Reading an antibody interface with a Nocardia DUF5753 protein

The surface this antibody Fv covers on the DUF5753 domain-containing protein from Nocardia is made mostly of strands and loops, where leucines and a tryptophan lie beside arginines and serines. All structures and binding effects described here come from computation rather than measurement.

Target: MATNAVDVREYPLLGGQTAYAVTRGTHTILVTPPSRISSPTHWEIWRLRSSCTLARARTAAEGIEHAHAILTR

Starting design: VH: QVQLVESGGGLVKPGGSLRLSCVSSGFNILLNFMSWVRQAPGGGLEWVANIVPRINLKYYVDSVKGRFTSSRDNTKNSLFLQLNSLRAEDTGIYYCTRTYGDDENWGQGTLVTVSS VL: DVVLTQSPLSLPVILGQPASISCRSSQSRLDLDGNDRLNWFQQRPGQSPRRLIYKASNRDSGVPERFSGSGSGTDFTLEISRVEAEDVGIYYCMQDTDSSETFGQGTKVEIK

Modelled complex:
């Protein structure tokens, strides 16, 4: 049975950083910390499948709020 | 230009193991959505596994959970699929695929035959 | 789980005539961006699958204009406006969610 609740899961990364998967039903938005190979100054908010950036944020919390807003609009 | 080349298929007995490789070029494997799709004898396509860009998040079709493991080696720009506890129904051609935005690319496939 | 049901499963065609394949999804294919995540693949004999159509109606690069996709929500159609000999093969619809993929059963297209 599909749920309309938003779920946030943590994924530890090398170097002590954490990524987040924000999910509602079958839709997942990733929130990833700054990285020299993608976004050196900002957290990225992006769709799991397409790998395209939807938003940027300065903090994990702001990034999760962006992801929540995308999933509930 | 994007290329995906699978290898590592072969003939193996039930209960055996194989390690499939997908050597990639023209894109950074770490930043791309990578998948394995298999095709049974007589046709029919079945997605097997994904690995998510940048993070170690992986998804598998139920029939292979606990038996197959996907991974990547970013220094070799390569994707791997470890096939353990193989069964006859795992027989097929295994394709490596890449997705980025609206772009999608498939390799030529590598044949896995599981037979006594 | 999303189930894709193709119809027909076998499609004999006449060269130069139109052909049509249907795909019905058990759940809506609409994604967060308002696109229907339903794709069409062609597999010619002895070849790897090749994507023809993505997001219901967009032709992939290099795909002839005689191929078109339409539909939304749960019902989708692939059309070939004028069948050519090279169009023989198996056609699959495919859906992708953020974490998985599902293929239809395939439709075998062959020349009468």
């Amino acid at each position: 049975m599909a749920t309309n609740a938003v779920d946030v899961r943590e994924y530890p990364l090398l170097g002590g950083q954490t990524a987040y998967a924000v999910t509602r039903g079958t839709h997942t938005i990733l929130v990833t910390p700054p990285s020299r190979i993608s976004s050196p100054t900002h957290w990225e908010i992006w769709r799991l499948r397409s790998s395209c950036t939807l938003a940027r944020a300065r903090t994990a919390a702001e990034g999760i709020e962006h992801a929540h807003a995308i999933l509930t609009r | 230009q994007v290329q995906l080349v699978e290898s590592g298929g072969g003939l193996v007995k039930p209960g055996g193991s194989l390690r499939l490789s997908c050597v990639s070029s023209g894109f950074n494997i770490l930043l791309n959505f990578m998948s394995w799709v298999r095709q049974a004898p007589g046709g029919g396509l079945e997605w097997v596994a994904n690995i998510v860009p940048r993070i170690n998040l992986k998804y598998y079709v139920d029939s292979v959970k606990g038996r197959f493991t996907s991974s990547r080696d970013n220094t070799k720009n390569s994707l791997f699929l470890q096939l353990n506890s193989l069964r006859a129904e795992d027989t097929g051609i295994y394709y490596c695929t890449r997705t980025y935005g609206d772009d999608e690319n498939w390799g030529q496939g590598t044949l896995v035959t599981v037979s006594s | 789980d999303v189930v894709l049901t193709q119809s027909p499963l076998s499609l004999p065609v006449i060269l130069g005539q139109p052909a049509s394949i249907s795909c019905r999804s058990s759940q809506s294919r609409l994604d967060l961006d308002g696109n229907d995540r339903l794709n069409w693949f062609q597999q010619r004999p002895g070849q790897s699958p090749r994507r023809l159509i993505y997001k219901a109606s967009n032709r992939d690069s290099g795909v002839p204009e005689r191929f078109s996709g339409s539909g939304s929500g749960t019902d989708f159609t692939l059309e070939i406006s004028r069948v050519e000999a090279e169009d023989v093969g198996i056609y699959y619809c495919m859906q992708d969610t953020d974490s998985s993929e599902t293929f239809g059963q395939g439709t075998k297209v062959e020349i009468k």

Numbering runs sequentially along each chain. Binder residues always carry VH or VL, and all others are the target's. At the start, VH supplies mostly hydrophobic contacts, while acidic VL side chains pair with Arg47 and Arg49. Each variant is made from and compared with the working design, the best so far.

1. If we make VL D31F+T97P, do we lose affinity? No, predicted affinity is about the same, and the working design stays. In CDR-L1, VL Phe31 trades a salt bridge with Arg47 for packing against His27. In CDR-L3, VL Pro97 preserves the backbone hydrogen bond to Arg49.

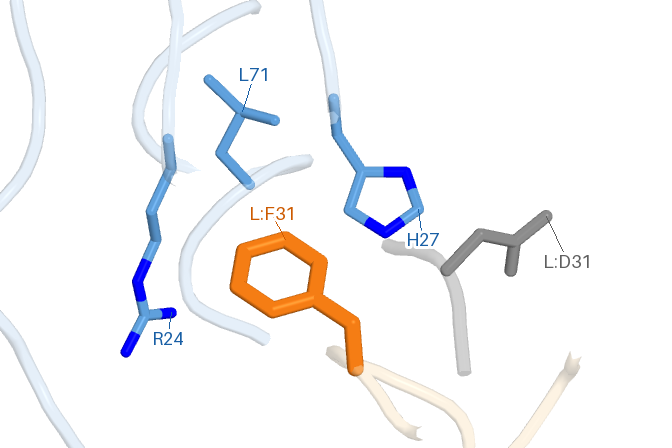
VL D31F near target His27, with the old binder laid onto the new pose, the old side chain gray, the new one orange and target residues blue. In every panel, a dashed line is a polar contact in that particular model; the text goes by what most predictions agree on, which may be fewer bonds.

2. Does VH L57G+Y100T with VL L30S hurt binding? Yes, predicted binding suffers, and the variant is dropped. VH Leu57 lies against Tyr11 beforehand and VH Tyr100 against Ser51, while VL Leu30 has no stable contact. The variant cannot be placed reliably, so lost packing is only a possible cause.

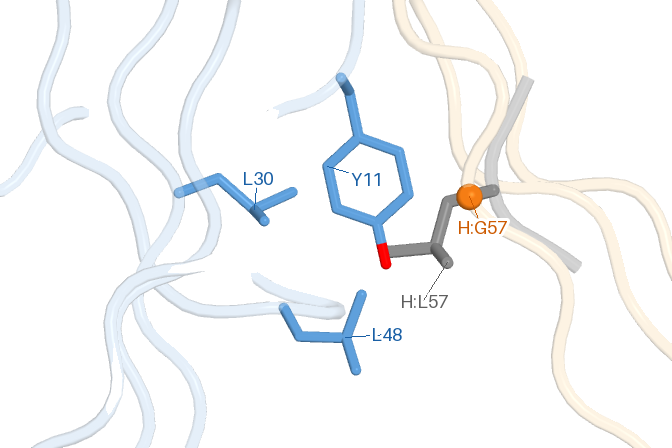
VH L57G with target Tyr11, Leu30 and Leu48.

3. Does VH L57T show enhanced affinity over the working design? No, modelled affinity is comparable, so it is not adopted. This CDR-H2 position gives up its contact with Tyr11, which suggests the contact is dispensable, although new hydrogen bonds from VH Arg54 may offset this and other losses.

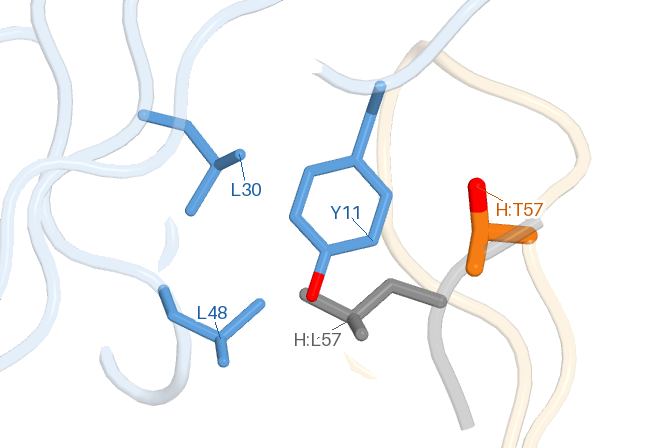
VH L57T with target Tyr11, Leu30 and Leu48.

4. Suppose VH P53K were present: would this be a poorer binder? No, it is predicted to be a far better one, and it becomes the working design. Where the CDR-H2 proline touches only Trp46, lysine also reaches target Leu30 and hydrogen-bonds to the Ser50 backbone. Its long hydrocarbon stem probably suits the hydrophobic patch while delivering an amine to a backbone carbonyl.

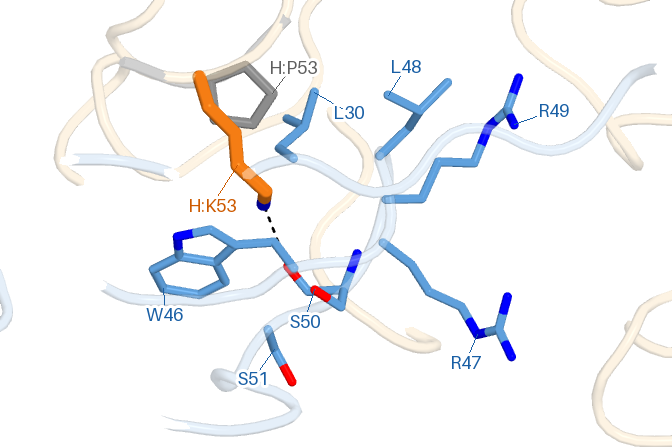
VH P53K with target Leu30, Trp46 and Ser50.

5. How do VH G101I and VL S99Y together affect the favorability of binding? It falls sharply in the prediction, and neither is kept. VH Gly101 in CDR-H3 bonds backbone to backbone with Arg49, and VL Ser99 grazes Leu48 and Arg49. Bulky replacements may not fit so close in, but there is no dependable structure to confirm this.

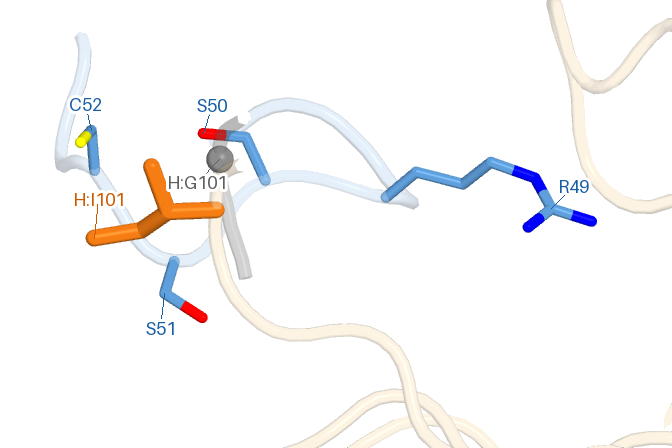
VH G101I with target Arg49, Ser50 and Ser51.

6. Could VH L30H+F33D+V52I give a tighter hold? No, the expected hold is far looser, and the working design stands. The original side chains cover Ile37 (VH Leu30), Leu48 (VH Phe33 and VH Val52) and Arg49 (VH Phe33). The new binding geometry is uncertain, though polar replacements plausibly spoil this packing.

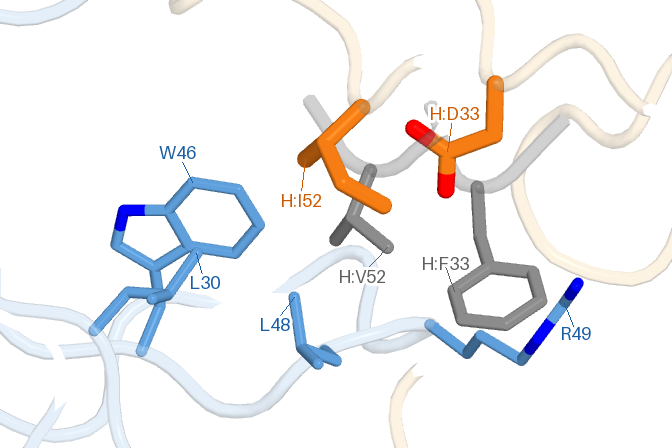
VH F33D+V52I with target Trp46, Leu48 and Arg49.

7. If we make VH Y100D with VL D96L+E101N, do we lose affinity? No, we gain predicted affinity, and all three carry forward. VH Asp100 retains tyrosine's contacts with Ser51 and adds a hydrogen bond, as suits a carboxylate beside a hydroxyl. In CDR-L3, VL Leu96 gives up a salt bridge and a backbone hydrogen bond to Arg49 but still rests against it, while VL Asn101 turns a marginal contact with that arginine into a hydrogen bond. No single mutation can be credited.

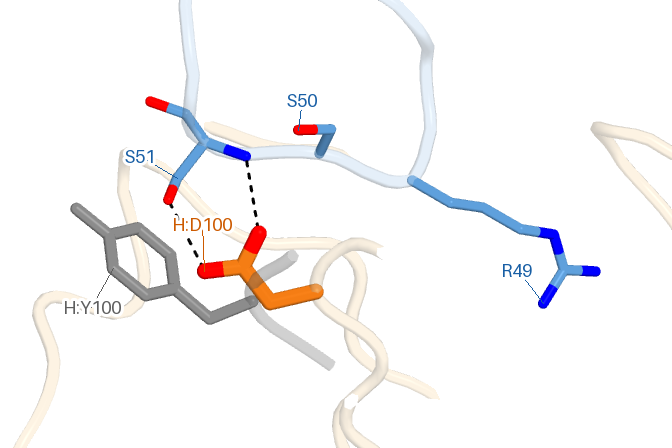
VH Y100D with target Arg49, Ser50 and Ser51.

8. Does VH K53T+N56V hurt binding? Yes, computed binding suffers greatly, and the pair is discarded. VH Lys53 by now bonds to the backbones of Arg47, Leu48 and Ser50 and lies across target Leu30 and Trp46; the short threonine keeps none of this. Since VH Asn56 only brushes Tyr11, losing the lysine is the likelier cause.

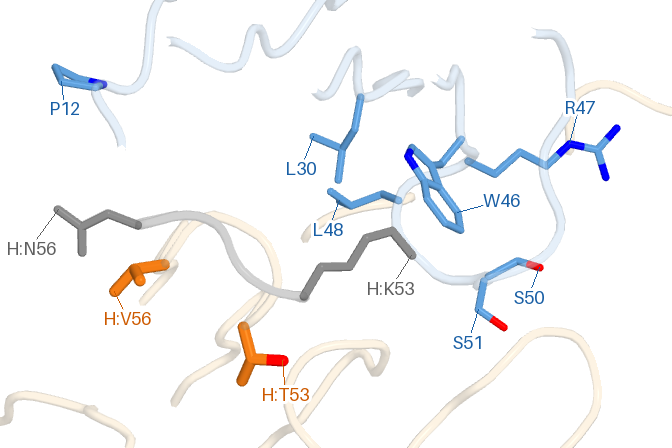
VH K53T+N56V with target Trp46, Arg47, Leu48 and Ser50.

9. Does VH V52S enhance affinity? No, predicted affinity is greatly diminished, so valine stays. Valine sits against Leu48, whereas the smaller, polar serine hardly reaches it, and neighboring VH Lys53 loses its bond to the Leu48 backbone. Contacts gained elsewhere apparently cannot replace this hydrophobic fit.

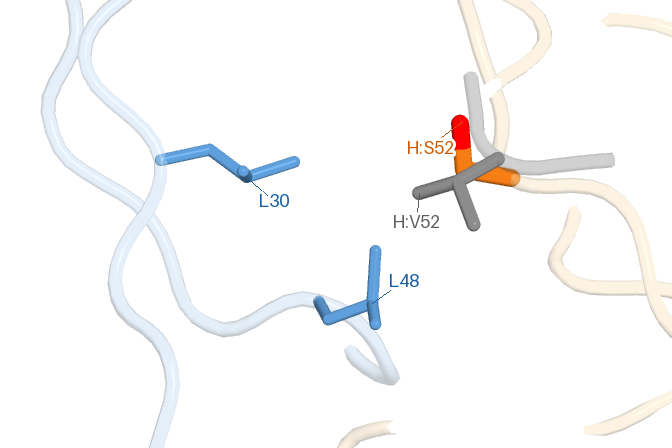
VH V52S with target Leu30 and Leu48.

10. Suppose VH F33Y+R54L and VL L32F were present: would binding be poorer? Yes, far poorer by prediction, and none is retained. VH Tyr33 keeps its packing and adds a hydrogen bond to Arg49, and VL Phe32 still meets His27. VH Leu54 settles on Trp46, abandoning arginine's bond to the Pro33 backbone and its contacts with Ser35 and Ile37. Releasing that loop may be the main cost.

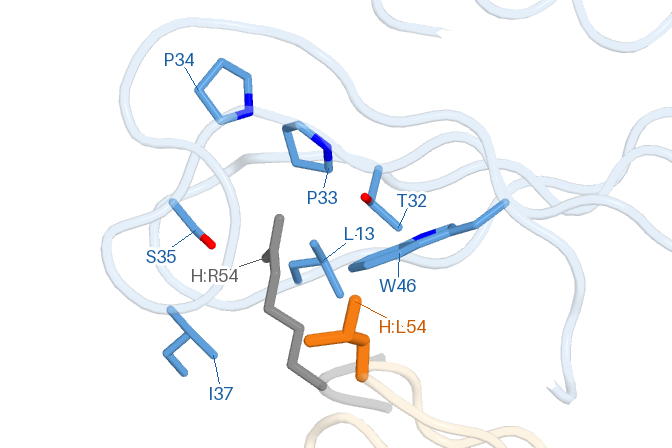
VH R54L with target Pro33, Ser35, Ile37 and Trp46.

11. How does the favorability of binding respond to VH L31Q with VL T97D? It drops steeply in the model, leaving the working design unchanged. VH Gln31 in CDR-H1 still touches Ile37 and Trp46, and VL Asp97 keeps the contacts with Thr26 and Arg49. These contacts do not explain the drop; burying more polar groups might.

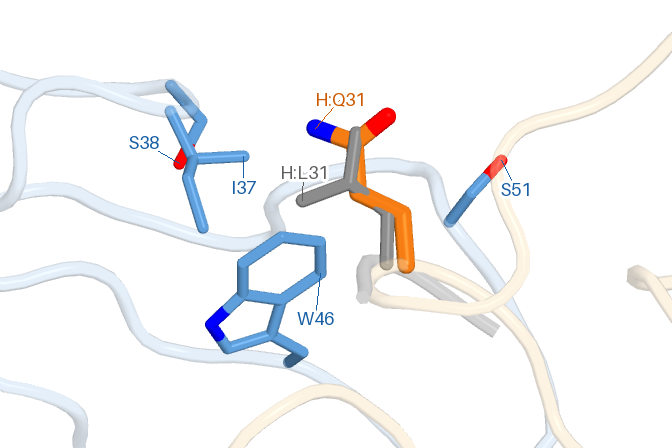
VH L31Q with target Ile37 and Trp46.

12. Could VH N32T+I55A with VL L96Q tighten the hold? No, the predicted hold is much looser, and the variant is set aside. VH Ile55 spans target Leu13, Ala19 and Leu30, but alanine reaches only the last. VH position 32 has no lasting contact either way, and VL Gln96 still meets Arg49, so lost hydrophobic coverage is a reasonable suspect.

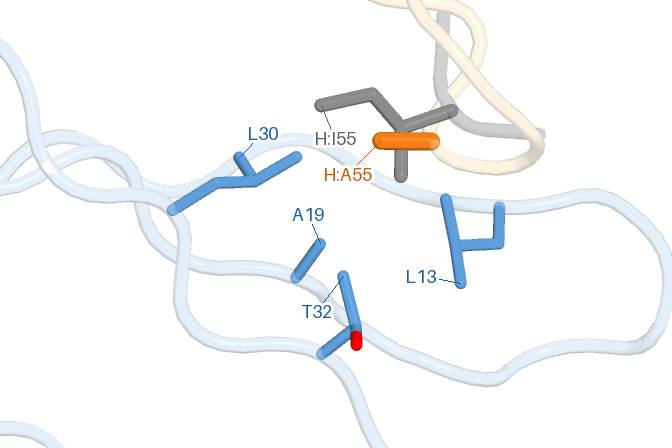
VH I55A with target Leu13, Ala19 and Leu30.

13. If we make VH L31I with VL R29K, do we lose affinity? No, computed affinity rises, and both join the working design. VH Ile31 stays on Trp46 and exchanges Ile37 for Ser51, while VH Lys53 gains packing against Leu48. VL Lys29 touches Thr26 more lightly than arginine does. Isoleucine's branching may fit better, but the two mutations are not tested apart.

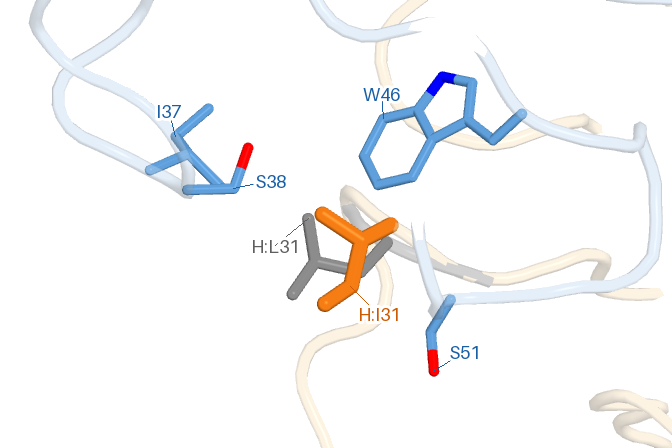
VH L31I with target Ile37, Trp46 and Ser51.

14. Does VH V52W hurt binding? Yes, modelled binding suffers badly, and valine again stays. Tryptophan still contacts Leu48, but VH Lys53 loses its bonds to the Arg47 and Leu48 backbones. The large ring probably disturbs its neighbor's placement.

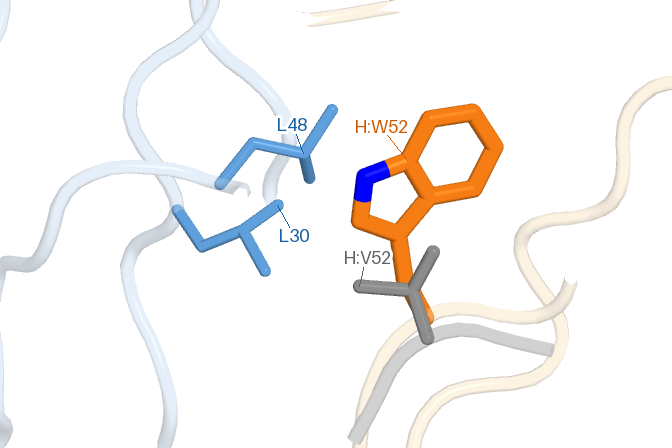
VH V52W with target Leu30 and Leu48.

15. Does VH K53R+N56Q show enhanced affinity? No, expected affinity is much diminished, and the pair is dropped. VH Arg53 keeps target Leu30, Trp46 and the Ser50 bond but loses the contacts with Arg47 and Leu48. VH Gln56 only skims Tyr11, like the asparagine it replaces. Positive charge alone seems insufficient, perhaps because a broad guanidinium cannot sit where lysine's compact amine does.

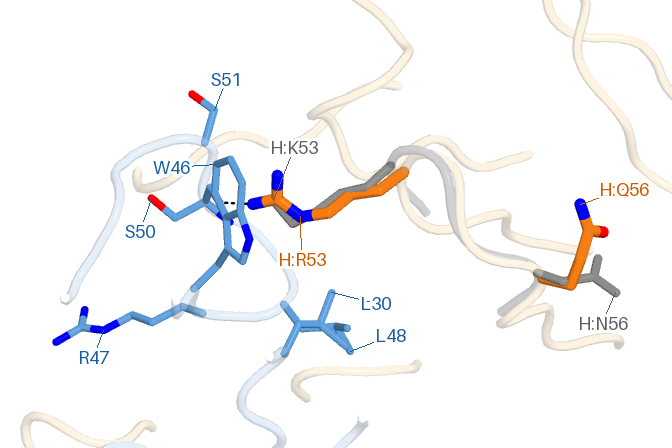
VH K53R+N56Q with target Trp46, Arg47, Leu48 and Ser50.

16. Suppose VH L30F were present: would this be a poorer binder? Yes, a far poorer one is predicted, so leucine remains. Both side chains meet Ile37, so the direct contact offers little explanation. Elsewhere, hydrogen bonds from VH Lys53 to Leu48 and from VH Thr99 to Arg49 disappear, hinting that the ring shifts the interface.

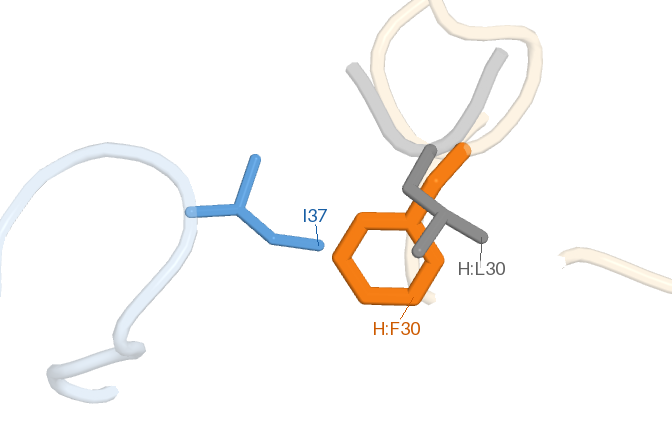
VH L30F with target Ile37.

The best design overall is variant 13, carrying VH L31I+P53K+Y100D and VL R29K+D96L+E101N. It is predicted to bind far better than the start, and its interface is modelled with confidence.

Final design: VH: QVQLVESGGGLVKPGGSLRLSCVSSGFNILINFMSWVRQAPGGGLEWVANIVKRINLKYYVDSVKGRFTSSRDNTKNSLFLQLNSLRAEDTGIYYCTRTDGDDENWGQGTLVTVSS VL: DVVLTQSPLSLPVILGQPASISCRSSQSKLDLDGNDRLNWFQQRPGQSPRRLIYKASNRDSGVPERFSGSGSGTDFTLEISRVEAEDVGIYYCMQLTDSSNTFGQGTKVEIK

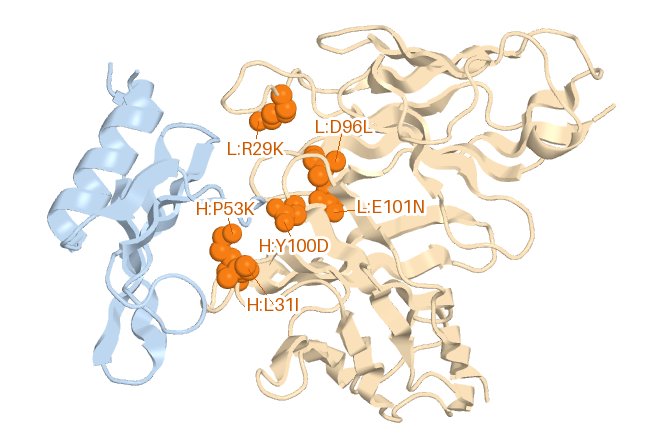
The whole final complex, with the target pale blue, the binder pale orange and side chains that differ from the start as orange spheres.

So what does this target want? The predictions favor a binder that grips the stretch from Trp46 to Ser51. The clearest preferences are lysine at VH 53, crossing hydrophobic side chains to bond with the target backbone, and a compact valine at VH 52 against Leu48. Leucine is favored over phenylalanine at VH 30.

Evidence from combined mutations is less direct. It favors hydrophobic residues at VH 31, 33 and 55, arginine at VH 54 for the Pro33 backbone, aspartate at VH 100 for Ser51, and glycine at VH 101. Around Arg49, packing from VL Leu96 and a hydrogen bond from VL Asn101 can stand in for acidic partners, while VL Asp33 pairs with Arg47. The predictions argue against making the hydrophobic contacts smaller or more polar, apart from the threonine tolerated at VH 57. They also argue against adding bulk beside VH Lys53 or replacing it, even with arginine.